Designing a nanobody against a Rhodococcus monooxygenase

A helix glutamate marks the chosen site on antibiotic biosynthesis monooxygenase from Rhodococcus, offering a binder both a charge to pair with and a short carbon chain to lean on. All structures and outcomes here are computed, so real binding may differ.

The target sequence is: MKYIRLNGRMTFEPKHFEEVAKICHINAEDARQHPGLLEYSFWANAAKDTIYIHEHYADNDALINHLNNMNSGAVTRLLELVTLGTMECAAEDCPETRAALEAFGSPVNYYTPLARR

The starting nanobody is: EVQLVESGGGLVQPGGSLTLSCAASGFTVSENVMAWYRQAPGKKRELVAGIFRDGSTGYMDSVKGRFTISRDNAKNSVYLQMNSLRAEDTAVYYCATERFNFGLRIYKARLEILWGQGTLVTVSS

A model of the two together, with the target as the first chain:
């Protein structure tokens, strides 16, 4: 019962959309090999200047494994093209998870369980 | 160069208290995740406590209510106050910072934990 849900946004100039989308497709395909990664999806707006990112991990080990298997070149290129917005993290209070997300360096807002079906 | 130096370890009776200190250099503690990890003989290192950039803290369940992590930004230092110590708290304690390491010269991105040399805490009757 340690599900981790992350939601984020990337913004970029529309001229970069095609390259950003290619990186997102590659990252989504590679992530199929990551155990415990339950959702890893990218959603574009009509203006093609923003991508919403939805991530869902079974537990902290799944998150750590995903982070340790990302292609470093792809991460580097993506960060040259986009501005990362604040991530919204919904998870059980887990200091190891918070440490991992803080290490990534983007602002993160943390939310713990209140009610769920 | 990044350096973390722990101090304050020693021998203490069950129920006693100790304060561990960590002096950091080469980076600013308030701008980074800082944590204490511990490693008991024959066990894996485990995160004990973390202090995050916004000043909030987190603890492993077995130490909640007994341990307190804090930082002093003026001294660029992090502390672990350990109260109500138990035999199972015996371990080498490490001050650490975590970072996500990536770049054009690195094939896979990875979480890295940068450690100090450690300070031994022994809780023995």
């Amino acid at each position: 019962m340690k599900y981790i849900r992350l939601n984020g946004r990337m913004t970029f100039e529309p001229k970069h959309f095609e390259e950003v989308a290619k990186i997102c497709h590659i990252n989504a395909e590679d992530a199929r090999q990551h155990p415990g990664l339950l959702e890893y999806s990218f959603w574009a707006n009509a203006a093609k200047d923003t991508i919403y990112i939805h991530e869902h991990y079974a537990d902290n080990d799944a998150l750590i494994n995903h982070l340790n298997n990302m292609n470093s070149g792809a991460v580097t290129r993506l960060l040259e093209l986009v501005t990362l917005g604040t991530m919204e993290c919904a998870a059980e209070d887990c200091p190891e998870t918070r440490a991992a997300l803080e290490a990534f360096g983007s602002p993160v807002n943390y939310y713990t369980p209140l009610a769920r079906r | 160069e990044v350096q973390l130096v722990e101090s304050g370890g020693g021998l203490v009776q069950p129920g006693g208290s100790l304060t561990l200190s960590c002096a950091a250099s080469g980076f600013t503690v308030s701008e980074n995740v800082m944590a204490w990890y511990r490693q008991a003989p024959g066990k894996k290192r485990e995160l004990v406590a973390g202090i995050f950039r916004d000043g909030s803290t987190g603890y492993m369940d077995s130490v909640k209510g007994r341990f307190t992590i804090s930082r002093d930004n003026a001294k660029n230092s992090v502390y672990l106050q350990m109260n109500s110590l138990r035999a199972e708290d015996t371990a080498v304690y490490y001050c650490a910072t975590e970072r996500f390491n990536f770049g054009l010269r690195i094939y896979k991105a990875r979480l890295e934990i940068l450690w100090g040399q450690g300070t031994l805490v022994t809780v023995s009757s």

Numbering runs sequentially along each chain, without an antibody scheme. The glutamate is target E102, met by binder V33 in CDR1 and F52 and R53 in CDR2. The long CDR3 loop covers the neighboring surface, forming backbone hydrogen bonds with target M70, S72 and A103. Every replacement is in the binder, and each variant is built on the best design so far.

We begin with F52Y and F100M. F52 lies against target R98, A99 and E102, and F100 against target L67 and F104. With both replacements in place, predicted affinity is higher, and they are kept. Y52 adds a hydrogen bond to the backbone of target P95, while M100 adds packing against target A103. Either the hydroxyl or the more flexible methionine could be responsible.

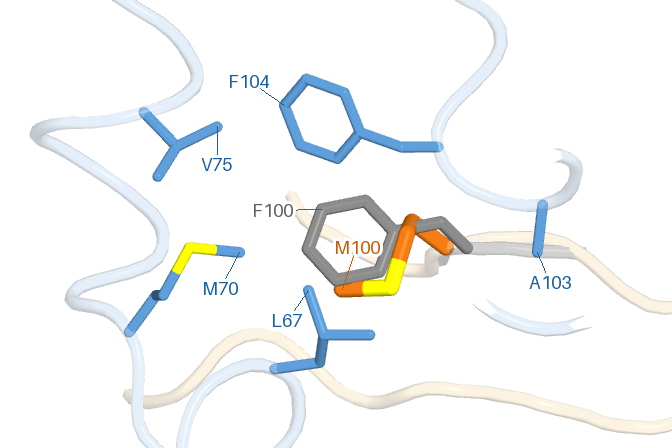
F100M is shown with the old side chain in gray, the new in orange, and target residues including L67, A103 and F104 in blue. Each close-up shows one of several predicted models, with close polar atoms joined by dashes; the description keeps to bonds found in a majority of the models.

E98F and K108R change a glutamate touching target A99 and a lysine hydrogen-bonded to target N69. The modelled association is about the same, so neither is kept. The phenylalanine still meets A99 and the arginine bonds to N69's backbone, suggesting an exchange of similar contacts.

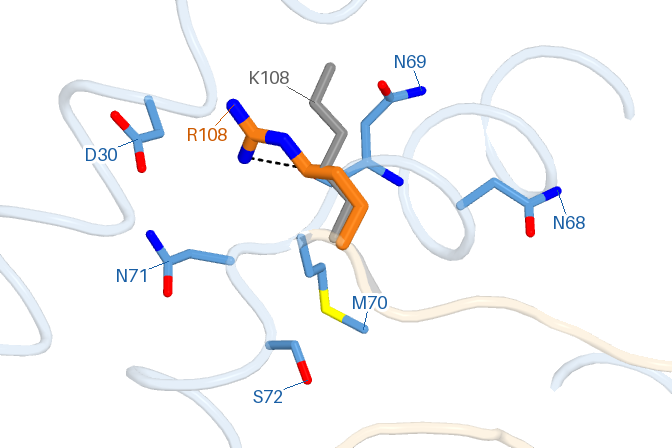
K108R is shown beside target N68, N69 and M70.

D54L and R110T alter peripheral residues: D54 grazes target R98, and R110 grazes target L67 and N68. This binder is expected to grip less firmly. L54 reaches target P107, but binder S56 loses its hydrogen bond to target R98. The aspartate's negative charge may help hold that arginine in place.

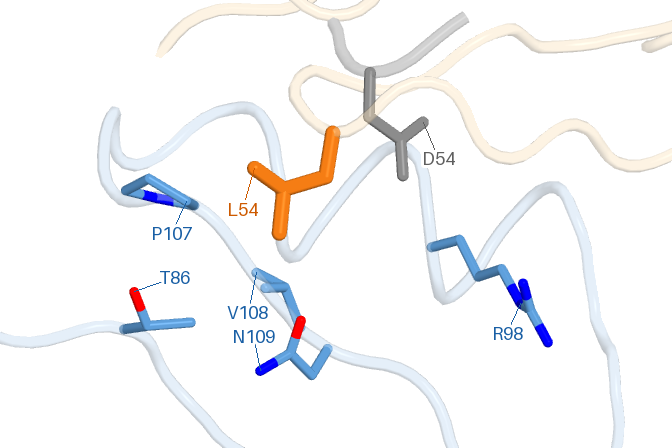
D54L is shown near target R98 and P107.

I106S and A109I replace residues resting on target S72 and M70, respectively. The variant shows a predicted loss of affinity. S106 makes no lasting contact, while I109 spreads onto target S72 and V75, and binder F102 loses contact with target S72 and T76. The larger side chain at 109 may crowd the loop.

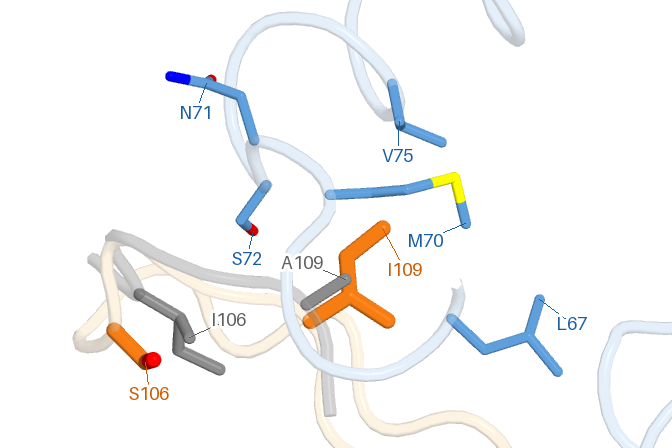
A109I and I106S are shown with target M70, S72 and V75.

V33W and M100L change the valine against target A99 and E102 and the methionine against target L67, A103 and F104. Once they are in, computed affinity is far lower. No reliable bound structure emerges, so contacts offer no explanation, though tryptophan may be too large for the valine's place.

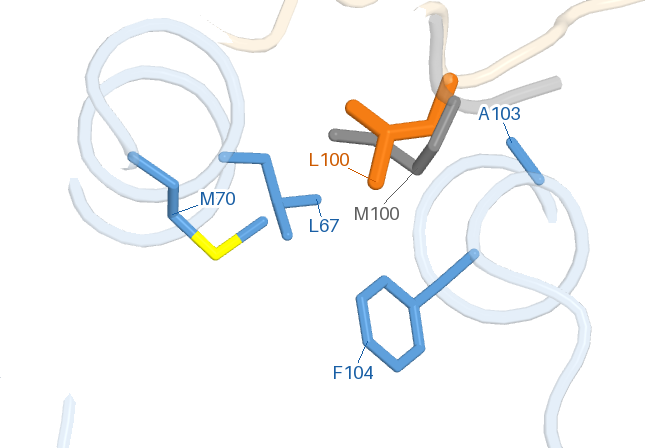
M100L is shown with target L67, A103 and F104.

E98L and Y107G replace the glutamate on target A99 and a tyrosine whose backbone pairs with target S72. Relative to the best design so far, they strengthen the modelled association and are carried forward. L98 still touches A99, G107 keeps the backbone pairing, and binder F102 reaches target F104. Leucine may suit the nonpolar alanine better than a charge does, or glycine may let the loop settle.

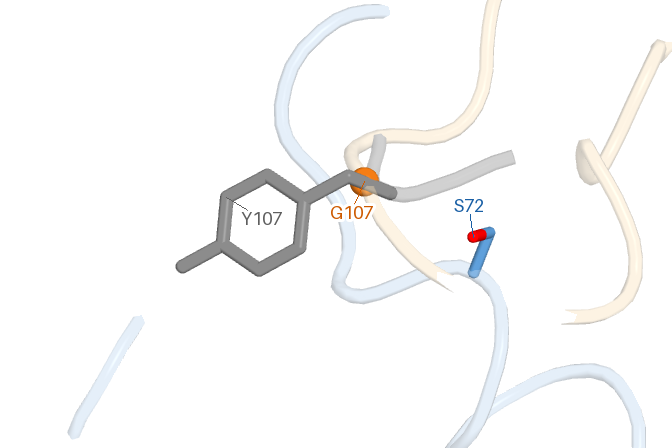
Y107G is shown beside target S72.

Y52D and R110Q replace the ring covering target R98, A99 and E102 and the arginine skimming target L67 and N68. The predicted grip loosens. D52 forms a salt bridge with target R98 but sits near the negative E102, which loses its salt bridge to binder R53. Repulsion and reduced packing probably outweigh the new charge pair.

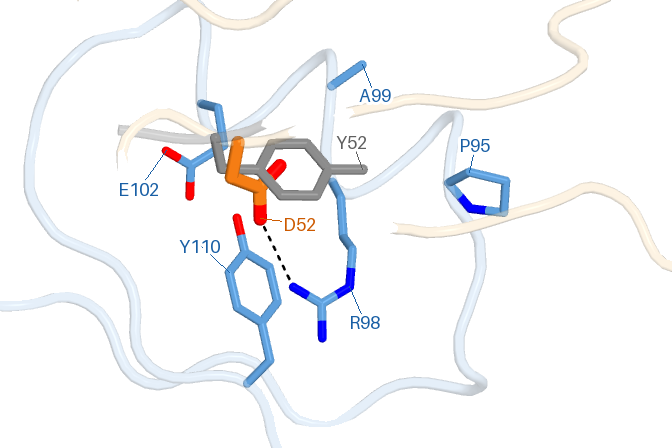
Y52D is shown with target R98, A99 and E102.

V33H and R53Q alter two neighbors of target E102, the valine that touches it and the arginine that pairs with its charge. The binder shows a computed loss of affinity. H33 retains the packing and Q53 hydrogen-bonds to the backbone of target S106 and V108, but these bonds may not make up for the missing salt bridge.

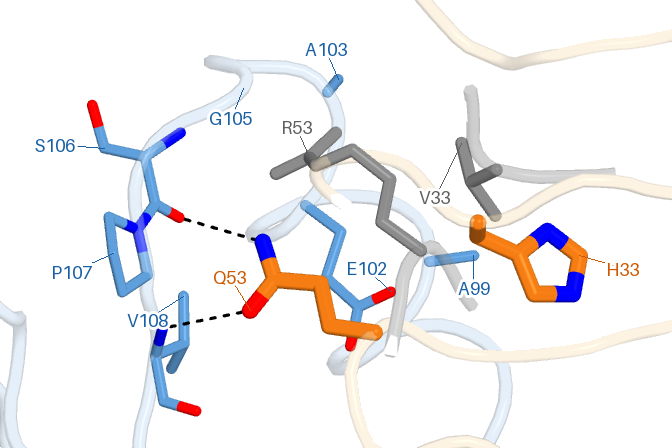
R53Q and V33H are shown with target A99, E102, S106 and V108.

V33K and G103H change that same valine and a glycine lightly touching target S72. With these in the sequence, expected affinity is far lower. The binder cannot be placed with confidence, leaving the cause open, although every variant that enlarges position 33 fares worse.

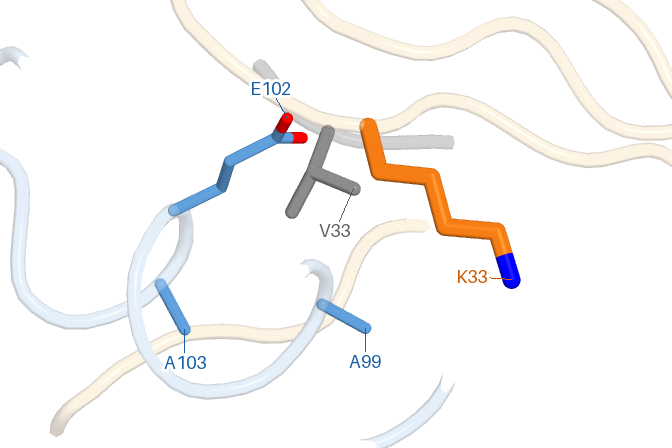
V33K is shown near target A99, E102 and A103.

L98W and K108T replace the leucine on target A99 and the lysine bonded to target N69. They greatly weaken the modelled association. W98 contacts target I64, E96, A99 and A100, and binder R105 gains a salt bridge to target E80, but T108 lacks the hydrogen bond to N69. That loss, or the strain of fitting tryptophan, may outweigh the added contacts.

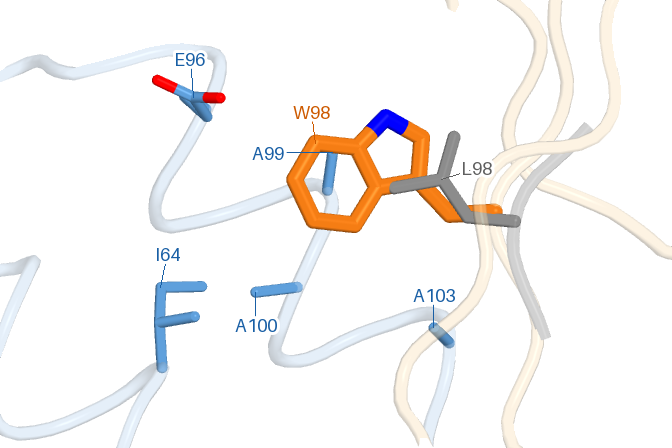
L98W is shown among target I64, E96, A99 and A100.

F102N and L104Q make two nonpolar residues polar. F102 lies on target V75, L79 and F104, while L104 only brushes target S72. The resulting binder is predicted to hold less firmly. Both new amides hydrogen-bond to target T76, but the ring's contacts vanish, suggesting that this patch prefers hydrophobic cover.

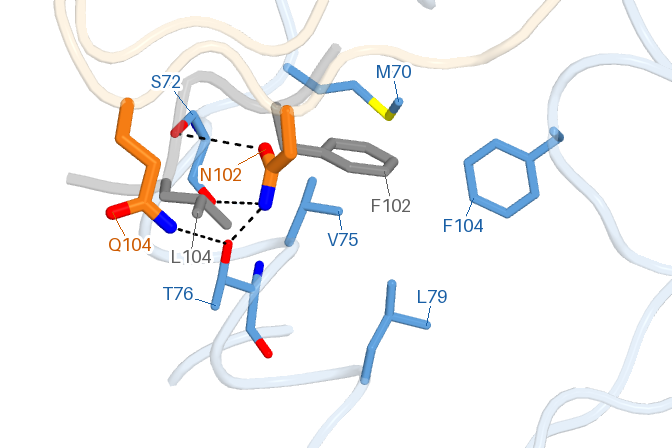
F102N and L104Q are shown with target S72, V75, T76 and L79.

Y52W and L98F enlarge the tyrosine bonded to target P95 and the leucine on target A99. The variant loses predicted affinity. W52 trades the hydrogen bond for packing against P95, and F98 extends to target A103. The larger rings may fit less comfortably along this helix.

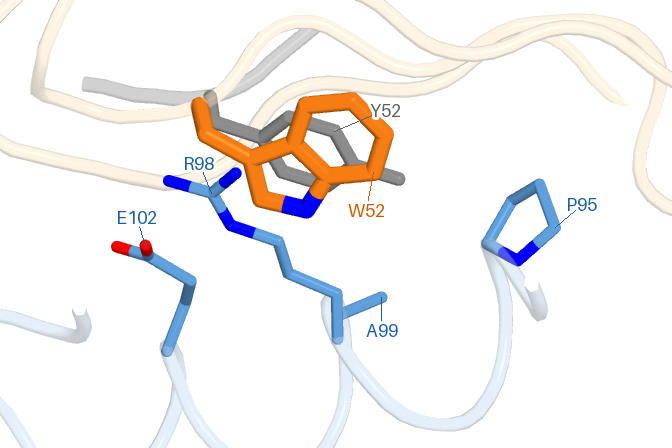
Y52W is shown with target P95, R98, A99 and E102.

L98F, again at target A99, now comes with I106T, whose isoleucine no longer has a stable target contact. Computed affinity is essentially unchanged, and the pair is not kept. F98 touches A99 and T106 stays free. Phenylalanine thus seems tolerable at 98, casting suspicion on W52 in the previous variant.

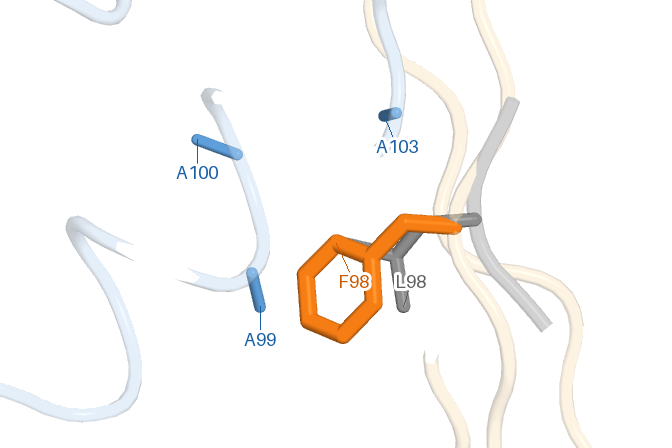
L98F is shown beside target A99, A100 and A103.

L98I and A109W change the leucine on target A99 and the alanine on target M70. The predicted association weakens. I98 shifts to target A103, while W109 moves to target S72 and T76 and gives up the backbone pairing with M70. As with isoleucine, bulk at 109 may displace the loop.

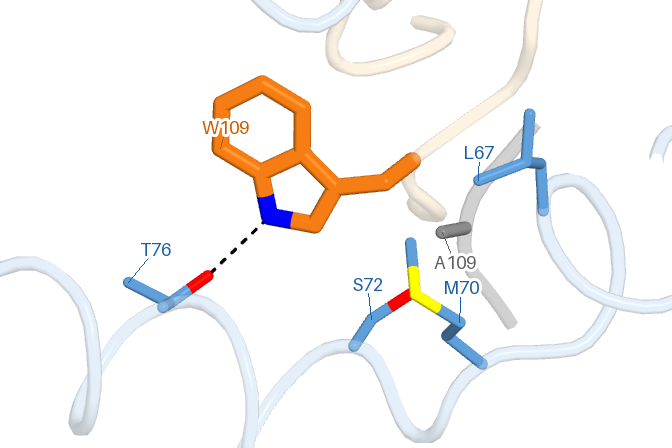
A109W is shown with target M70, S72 and T76.

G103N and L104G replace two residues that scarcely reach target S72. They yield a binder expected to grip more firmly, and both are kept. Neither new residue makes much contact, but binder R105 now pairs with the backbone of target G73, rests on T76 and forms a salt bridge with E80. Moving the glycine may reshape the turn, although that salt bridge also appears in the much poorer L98W variant.

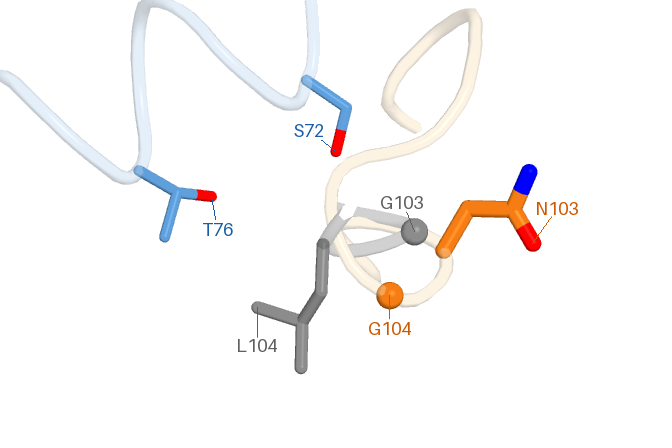
G103N and L104G are shown near target S72 and T76.

Y52F and R110K remove the hydroxyl bonded to target P95 and change the arginine grazing target L67 and N68. Predicted affinity shows little change, so the best design so far stands. F52 still covers target R98, A99 and E102, suggesting that the ring matters more than its hydroxyl.

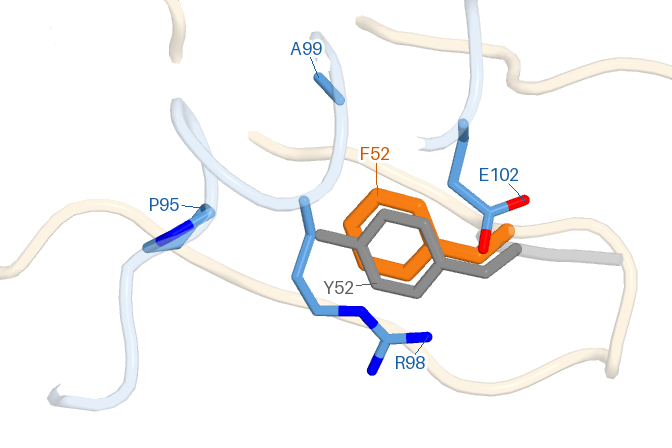
Y52F is shown with target P95, R98, A99 and E102.

G58M and R99F alter residues in marginal contact with target P95 and A103, respectively. With both present, modelled affinity is far lower. M58 presses against P95 and F99 remains peripheral, while binder V33 loses its packing and R53 its salt bridge with target E102. Either replacement might disturb those contacts indirectly by shifting the loops.

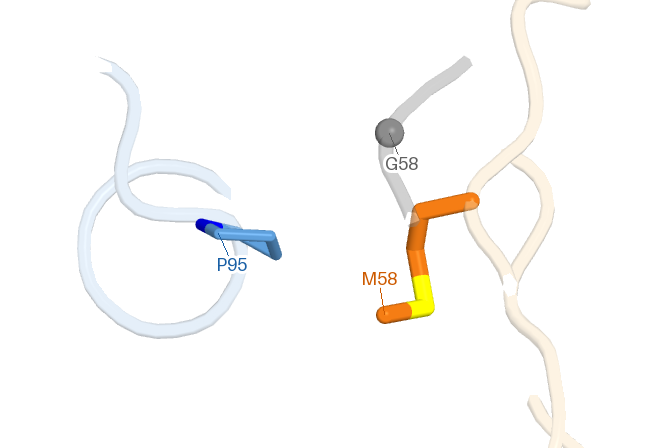
G58M is shown beside target P95.

The best design overall carries F52Y, E98L, F100M, G103N, L104G and Y107G. It is predicted to bind far better than the start, with a confidently modelled interface.

Its sequence is: EVQLVESGGGLVQPGGSLTLSCAASGFTVSENVMAWYRQAPGKKRELVAGIYRDGSTGYMDSVKGRFTISRDNAKNSVYLQMNSLRAEDTAVYYCATLRMNFNGRIGKARLEILWGQGTLVTVSS

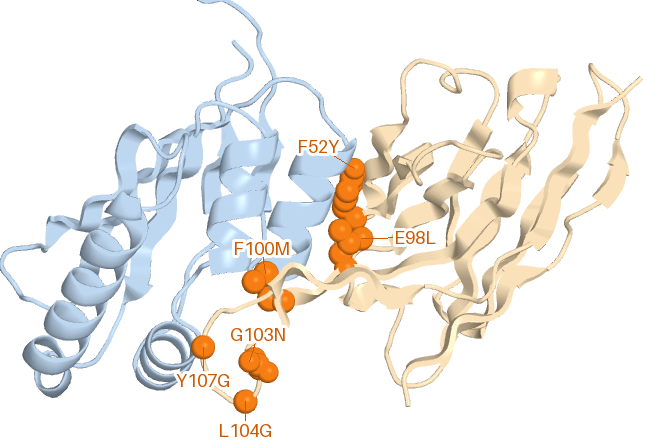
The final complex is shown with the target in pale blue, the binder in pale orange, and side chains that differ from the start as orange spheres.

Because replacements come in pairs, preferences at single positions remain inferences. Around target R98, A99 and E102, the predictions favor a binder with a small valine at 33, tyrosine or phenylalanine at 52, and complementary charges from R53 and D54. They favor moderate nonpolar side chains in CDR3, with leucine at 98 on target A99, methionine at 100 on target L67 and F104, and phenylalanine at 102 on target V75. The rest of that loop does best with glycines at 104 and 107 and alanine at 109, its backbone pairing with target M70, S72 and G73 while R105 reaches target E80. The predictions argue against bulk at binder 33 or 109, tryptophan at 52 or 98, a polar side chain at 102, and any change that puts an acid beside target E102 or breaks its salt bridge.